Interviewer: The target is a putative head-tail connector protein: MTSEQKKALLVTVKNHLRVTWDEEDEDLISMIDRAIAYFKSVTGADLDFTVEGQARQLLLERCRYVYNRSTEEFENNFRHEIINLQFRVAIDERRERLGKT

The starting nanobody, numbered sequentially along its chain, is: QVQLVESGGGLVQTGGSLRLSCAASGRSLIVYAVGWFRQAPGKEREFVSSINWNGDGTFYANSVKGRFTISRDNAKNTVYLQMNSLKAEDTAVYYCAAVPLPVPQFTNPEDYDYWGQGTQVTVSS

Modelled complex:
């Protein structure tokens, strides 16, 4: 992810959190980095958070839960969405590995 | 890229019990169906048991039904095969296999993408 892409993602996250001040920007960037690492850990893949889709929506919700000190509730509330993402990653890798139609 | 490692094999007397483990690394098994297969010397690899991705479907070969139990612990990224009332004909190398598909049971070895190295189970009288 480029520096410009991360800055754009920060703006999107701040809008999602309804944060209009800049004083937390370094802390929010660190939170975003940890959320990206979380999704790499649970899917085993580097996801593209710069395009609209399931991964981006889950990143925004992960950040909201972490910001509101509800980290432990995220997995319970988004269990099906996380599983769908894990399936898509595993199936896409299987498709690529098999070199299929 | 899922890597599977079987453990828990060994030598046991007839009527005894063993628990095999299939530990995964590289990726979570949570979206994987997992099967156990076994191969005795001079024989084809045969289906033993399978468990679907969410654990609500378990399947057994007739020769092991009632004696073997498959289970999964997604927190430990591990699938287990509890083998009770072991018989001489259970002697084989046991393999676990995985495939990331939300489909019915897979009893054919060719349906699975990832395989472990195998663990030897020997049942003596």
């Amino acid at each position: 992810m480029t520096s410009e892409q991360k800055k754009a993602l920060l703006v999107t996250v701040k809008n999602h959190l309804r944060v209009t001040w800049d004083e937390e920007d370094e802390d929010l960037i660190s939170m975003i980095d940890r959320a990206i690492a979380y999704f790499k850990s649970v899917t085993g893949a580097d996801l593209d958070f710069t395009v609209e889709g399931q991964a981006r929506q889950l990143l925004l919700e992960r950040c909201r839960y972490v910001y509101n000190r509800s980290t432990e509730e995220f997995e319970n509330n988004f269990r099906h969405e996380i599983i769908n993402l894990q399936f898509r990653v595993a199936i896409d890798e299987r498709r690529e590995r098999l070199g299929k139609t | 890229q899922v890597q599977l490692v079987e453990s828990g094999g060994g030598l046991v007397q007839t009527g005894g019990s063993l628990r095999l483990s299939c530990a995964a690394s590289g990726r979570s098994l949570i979206v994987y169906a997992v099967g156990w297969f076994r191969q005795a010397p001079g024989k084809e690899r045969e289906f033993v048991s399978s468990i679907n991705w969410n654990g609500d479907g378990t399947f057994y070969a007739n020769s092991v039904k009632g004696r073997f139990t498959i289970s999964r612990d997604n927190a430990k990224n591990t699938v287990y095969l509890q083998m009770n009332s072991l018989k001489a004909e259970d002697t084989a190398v046991y393999y676990c296999a995985a495939v990331p598909l939300p489909v019915p049971q897979f009893t054919n070895p060719e349906d699975y993408d990832y395989w472990g190295q195998g663990t030897q189970v020997t049942v003596s009288s």

Designer: All structures and outcomes here are model predictions, not experimental results.

Interviewer: Is L101H bad news for binding?

Designer: Yes, predicted binding suffers. The binder's L101, in CDR3, rests against target R94. Histidine is more polar and may suit arginine's hydrocarbon stem less well, though the variant has no reliable pose to confirm that.

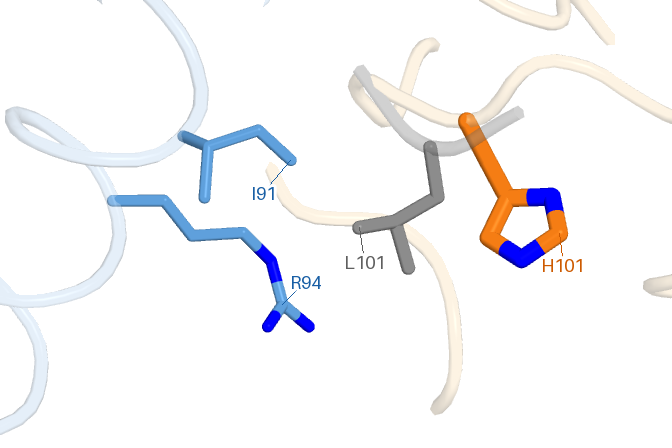
L101H beside target I91 and R94, with the old side chain gray, the new one orange and target residues blue. Each close-up shows one of several predicted models, with close polar atoms joined by dashes; the text counts only contacts that most of the models share.

Interviewer: Do R27V, P102V and D113Y together reduce affinity?

Designer: Yes, predicted affinity falls sharply. The binder's R27, in CDR1, hydrogen-bonds to the backbone of target T43 and G44 and forms a salt bridge with E93. In CDR3, P102 touches target F87 and D113 pairs with target R94. The replacements cannot form those salt bridges, but no single change can be blamed.

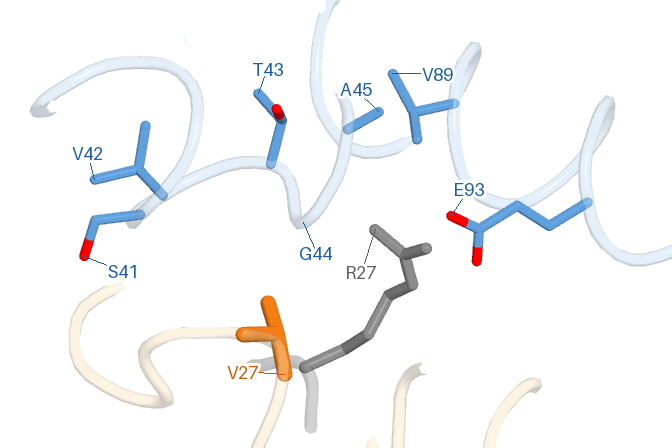
R27V near target T43, G44 and E93.

Interviewer: Should I expect V31L, Y32A and N54F to leave binding intact?

Designer: Expect it to get much worse. In CDR1, V31 sits against target Q86 and F87, and Y32 covers target A90; N54 in CDR2 has no steady contact. Enlarging one contact residue while trimming its neighbor may spoil the fit, but the effects are entangled.

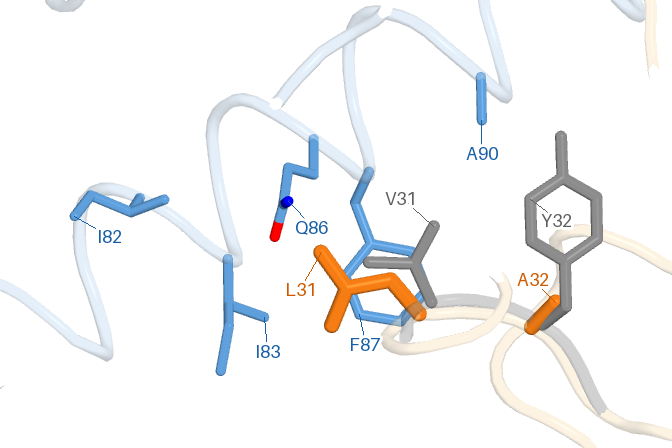
V31L and Y32A, overlaid on the earlier pose, near target Q86, F87 and A90.

Interviewer: Estimate whether V31K improves, impairs or maintains binding.

Designer: It is predicted to impair it severely. Lysine puts a long, charged chain where compact valine meets target Q86 and F87, probably a poor match for that ring.

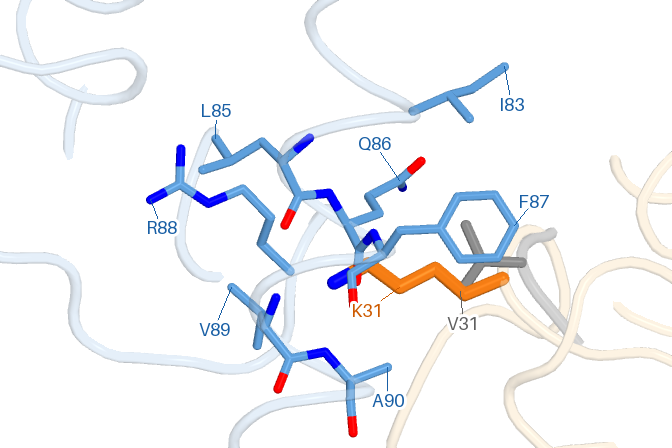
V31K, overlaid on the earlier pose, near target Q86 and F87.

Interviewer: Does I30Y spell trouble?

Designer: Yes, modelled binding suffers badly. The binder's I30, in CDR1, makes a hydrophobic contact with target I83. Tyrosine's larger ring may not fit, although the model cannot place this variant with confidence.

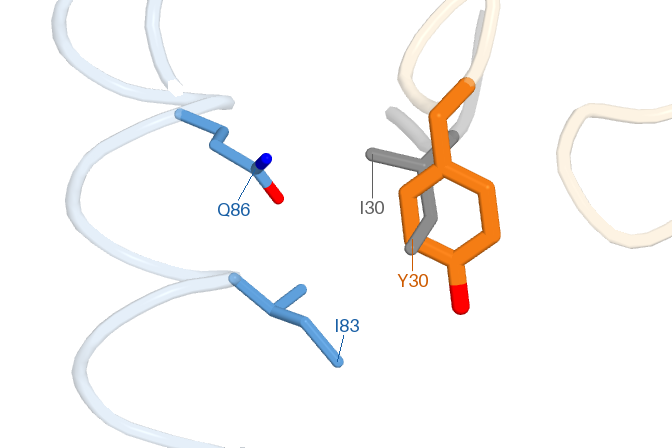
I30Y near target I83 and Q86.

Interviewer: Does V31L alone reduce affinity?

Designer: Yes, computed affinity drops steeply. Leucine is hydrophobic like valine, but longer and branched farther out, so the site by target Q86 and F87 seems sensitive to shape. This change alone could account for the earlier loss with Y32A and N54F.

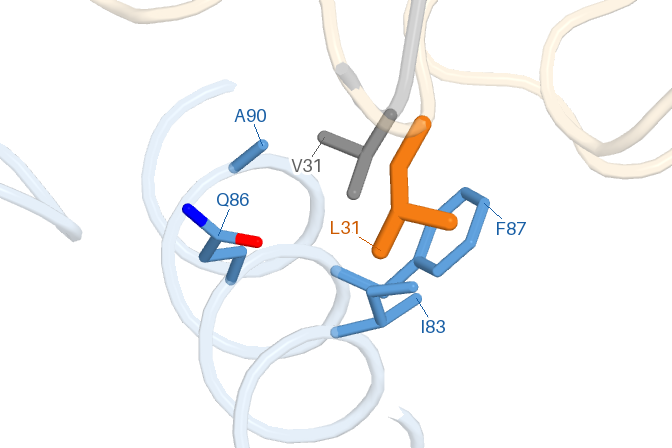
V31L, overlaid on the earlier pose, near target Q86 and F87.

Interviewer: Would V31A preserve binding or alter it?

Designer: It alters predicted binding, much for the worse. Alanine lacks valine's branches and probably leaves a gap against target Q86 and F87.

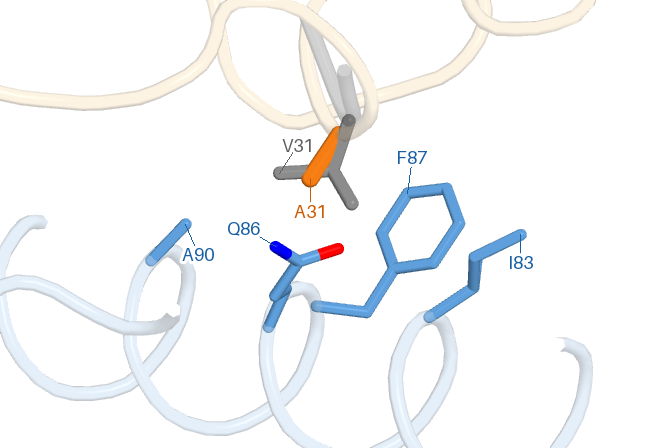
V31A near target Q86, F87 and A90.

Interviewer: What is your estimate for V31T?

Designer: A large predicted loss. Threonine nearly matches valine's shape but swaps a methyl for a hydroxyl. That suggests the surface by target F87 needs nonpolar character as well as the right size.

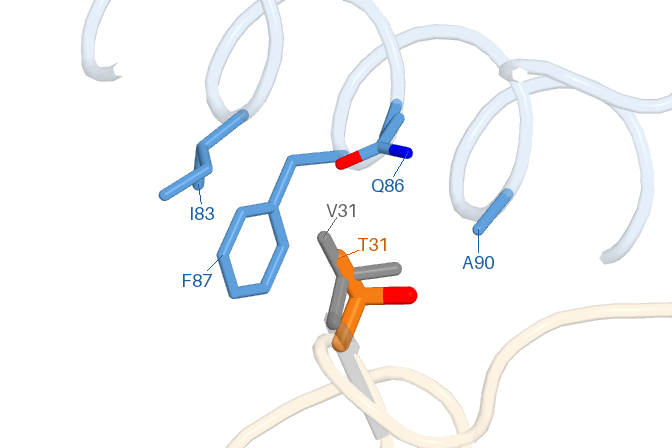
V31T near target Q86 and F87.

Interviewer: Is S28Y bad news?

Designer: Yes, predicted binding weakens. The binder's S28, in CDR1, only grazes target Q86, and the variant has no dependable pose. Tyrosine may crowd the site, but so faint a contact explains little.

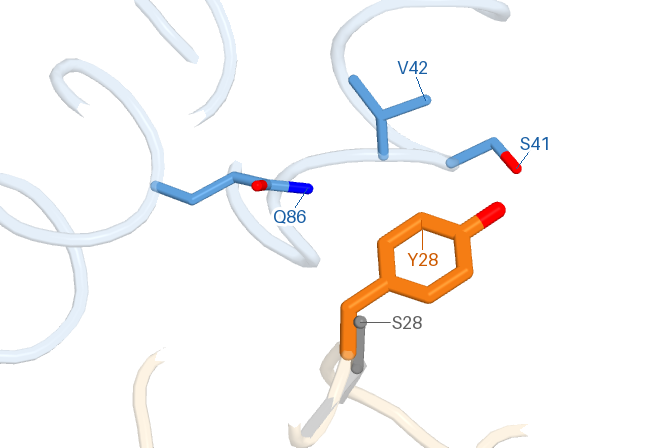
S28Y near target S41, V42 and Q86.

Interviewer: Does D113A lower affinity?

Designer: Yes, predicted affinity falls a long way. Alanine removes the carboxylate that pairs with target R94. Because this change stands alone, it is good evidence that the salt bridge matters.

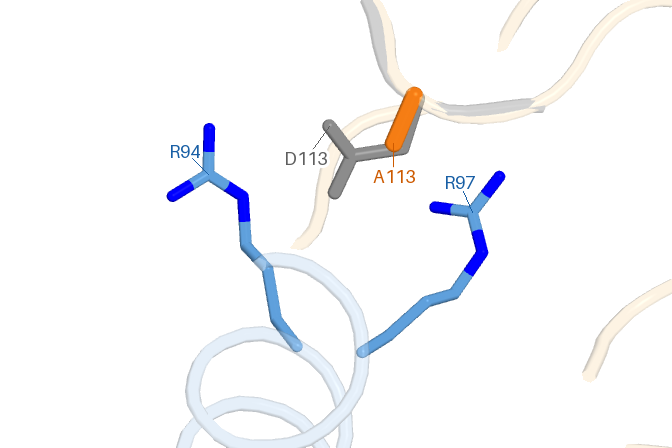
D113A, overlaid on the earlier pose, near target R94 and R97.

Interviewer: Should I expect P102R, D113R and Y114H to leave binding as it is?

Designer: Expect a large decline. The binder gives up the proline touching target F87, the acid paired with R94 and a CDR3 tyrosine brushing R97. Adding positive charge near the target's arginines plausibly causes repulsion, though the changes cannot be judged separately.

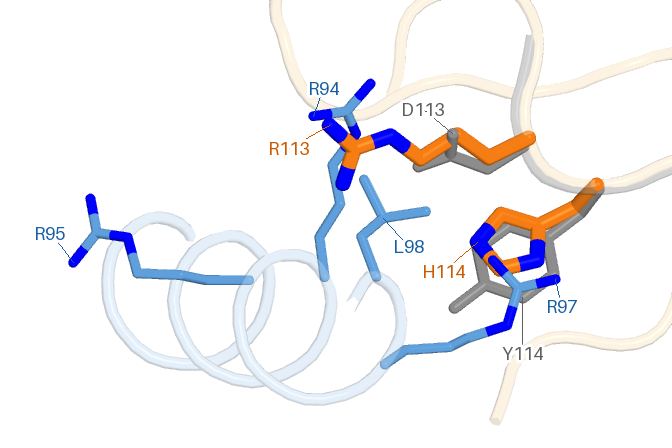
D113R and Y114H, overlaid on the earlier pose, near target R94 and R97.

Interviewer: Estimate the effect of G26N, V31P and Q105E together.

Designer: They are predicted to improve binding, and this variant becomes the current lead. In CDR1, P31 keeps valine's contacts with target Q86 and F87 and adds A90, while N26 just skims target G44. Position 105, in CDR3, has no steady contact before or after. Meanwhile, the binder's R27 loses its hydrogen bond to G44, and P102 leaves F87. Proline is compact and nonpolar and may stiffen the loop, but the gain belongs to the changes as a group.

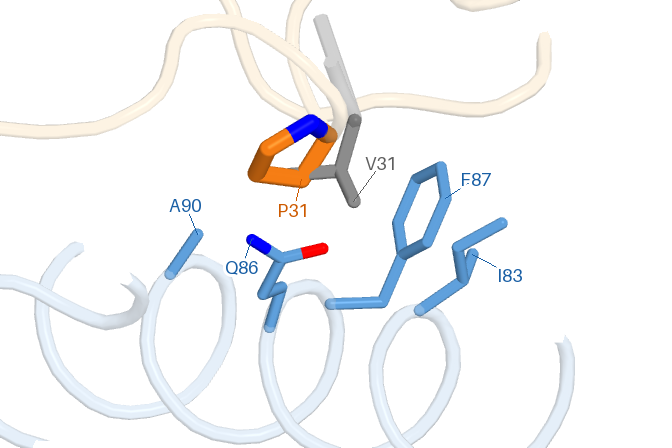
V31P near target Q86, F87 and A90.

Interviewer: Is P31Y bad news for the current lead?

Designer: Yes, modelled binding suffers greatly. Tyrosine is probably too bulky for the space proline fills against target Q86, F87 and A90, consistent with the leucine and lysine results.

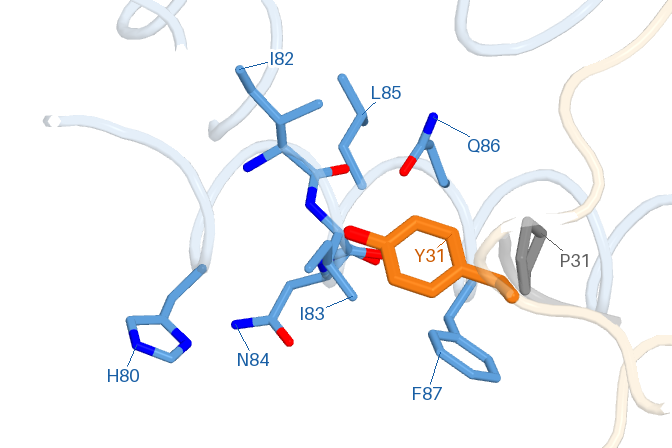
P31Y, overlaid on the earlier pose, near target I83, Q86 and F87.

Interviewer: Does Y32F reduce affinity?

Designer: No, predicted affinity rises, and the change carries forward. Either ring lies against target A90, so the contacts don't explain the gain. Shedding the hydroxyl may suit that nonpolar spot.

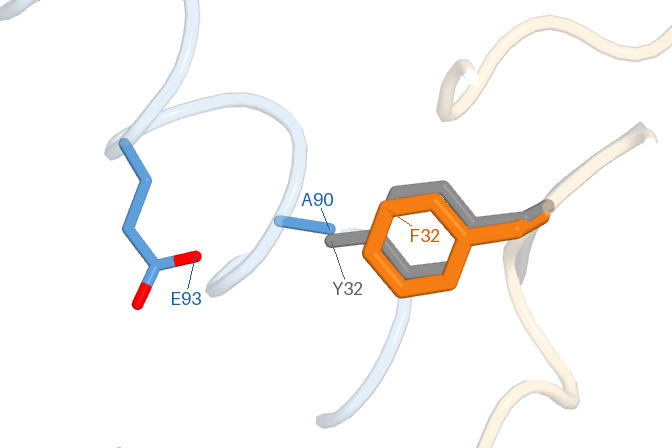
Y32F near target A90 and E93.

Interviewer: Will P100V leave binding intact or shift it?

Designer: It shifts predicted binding for the better and joins the current lead. In CDR3, proline touches target A90 and R94; valine keeps both and also reaches F87 and I91. The binder's L101 gains contact with I91 too, while its I30 loses target I83. Fuller coverage of this hydrophobic patch probably outweighs that loss.

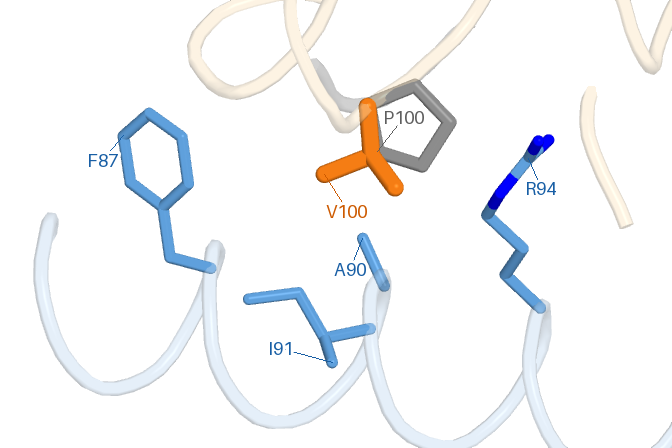
P100V among target F87, A90, I91 and R94.

Interviewer: Does G57S improve, impair or maintain binding?

Designer: It roughly maintains predicted binding and is not kept. Neither glycine nor serine at this CDR2 position makes steady contact with the target.

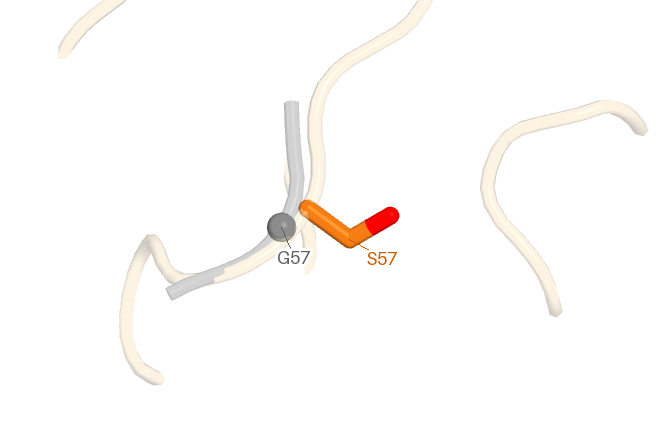
G57S, with no target residue close enough to be drawn.

Interviewer: Does S28G spell trouble?

Designer: Yes, computed binding suffers heavily. In the current lead, S28 nestles against target V42 and hydrogen-bonds to Q86. Glycine removes that side chain and may loosen the loop. Together with the tyrosine result, this suggests a small polar residue suits the position.

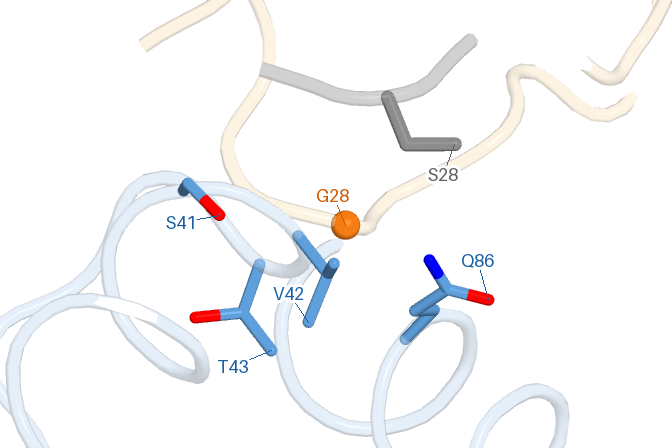
S28G, overlaid on the earlier pose, near target V42 and Q86.

Interviewer: Which design is best overall?

Designer: The one carrying G26N, V31P, Y32F, P100V and Q105E. Its predicted binding is far better than the starting design's, with moderate confidence in the interface.

Its sequence is: QVQLVESGGGLVQTGGSLRLSCAASNRSLIPFAVGWFRQAPGKEREFVSSINWNGDGTFYANSVKGRFTISRDNAKNTVYLQMNSLKAEDTAVYYCAAVVLPVPEFTNPEDYDYWGQGTQVTVSS

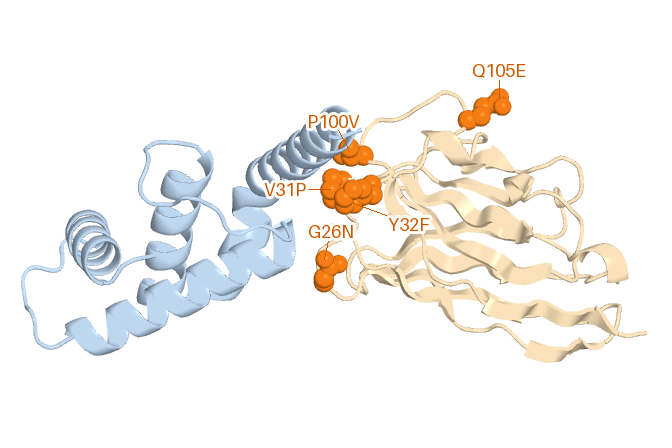
The final complex, with the target pale blue, the binder pale orange and side chains that differ from the start as orange spheres.

Interviewer: What does this target want from a binder?

Designer: The predictions favor close nonpolar packing on the target's helical face at I83, F87, A90 and I91. On the binder, that means compact proline at 31, phenylalanine at 32, valine at 100 and leucine at 101, with I30 against target Q86. W53 covers target I83 and F87, though it is never varied.

Around that patch, they favor complementary polar groups: the binder's R27 for target E93 and the T43 backbone, S28 for target Q86, and acidic D113 for target R94, with D113 and Y114 also meeting R97.

They argue against tyrosine at binder positions 28 and 30, glycine at 28, histidine at 101, losing the acid at 113, and anything bulky, undersized or polar at 31.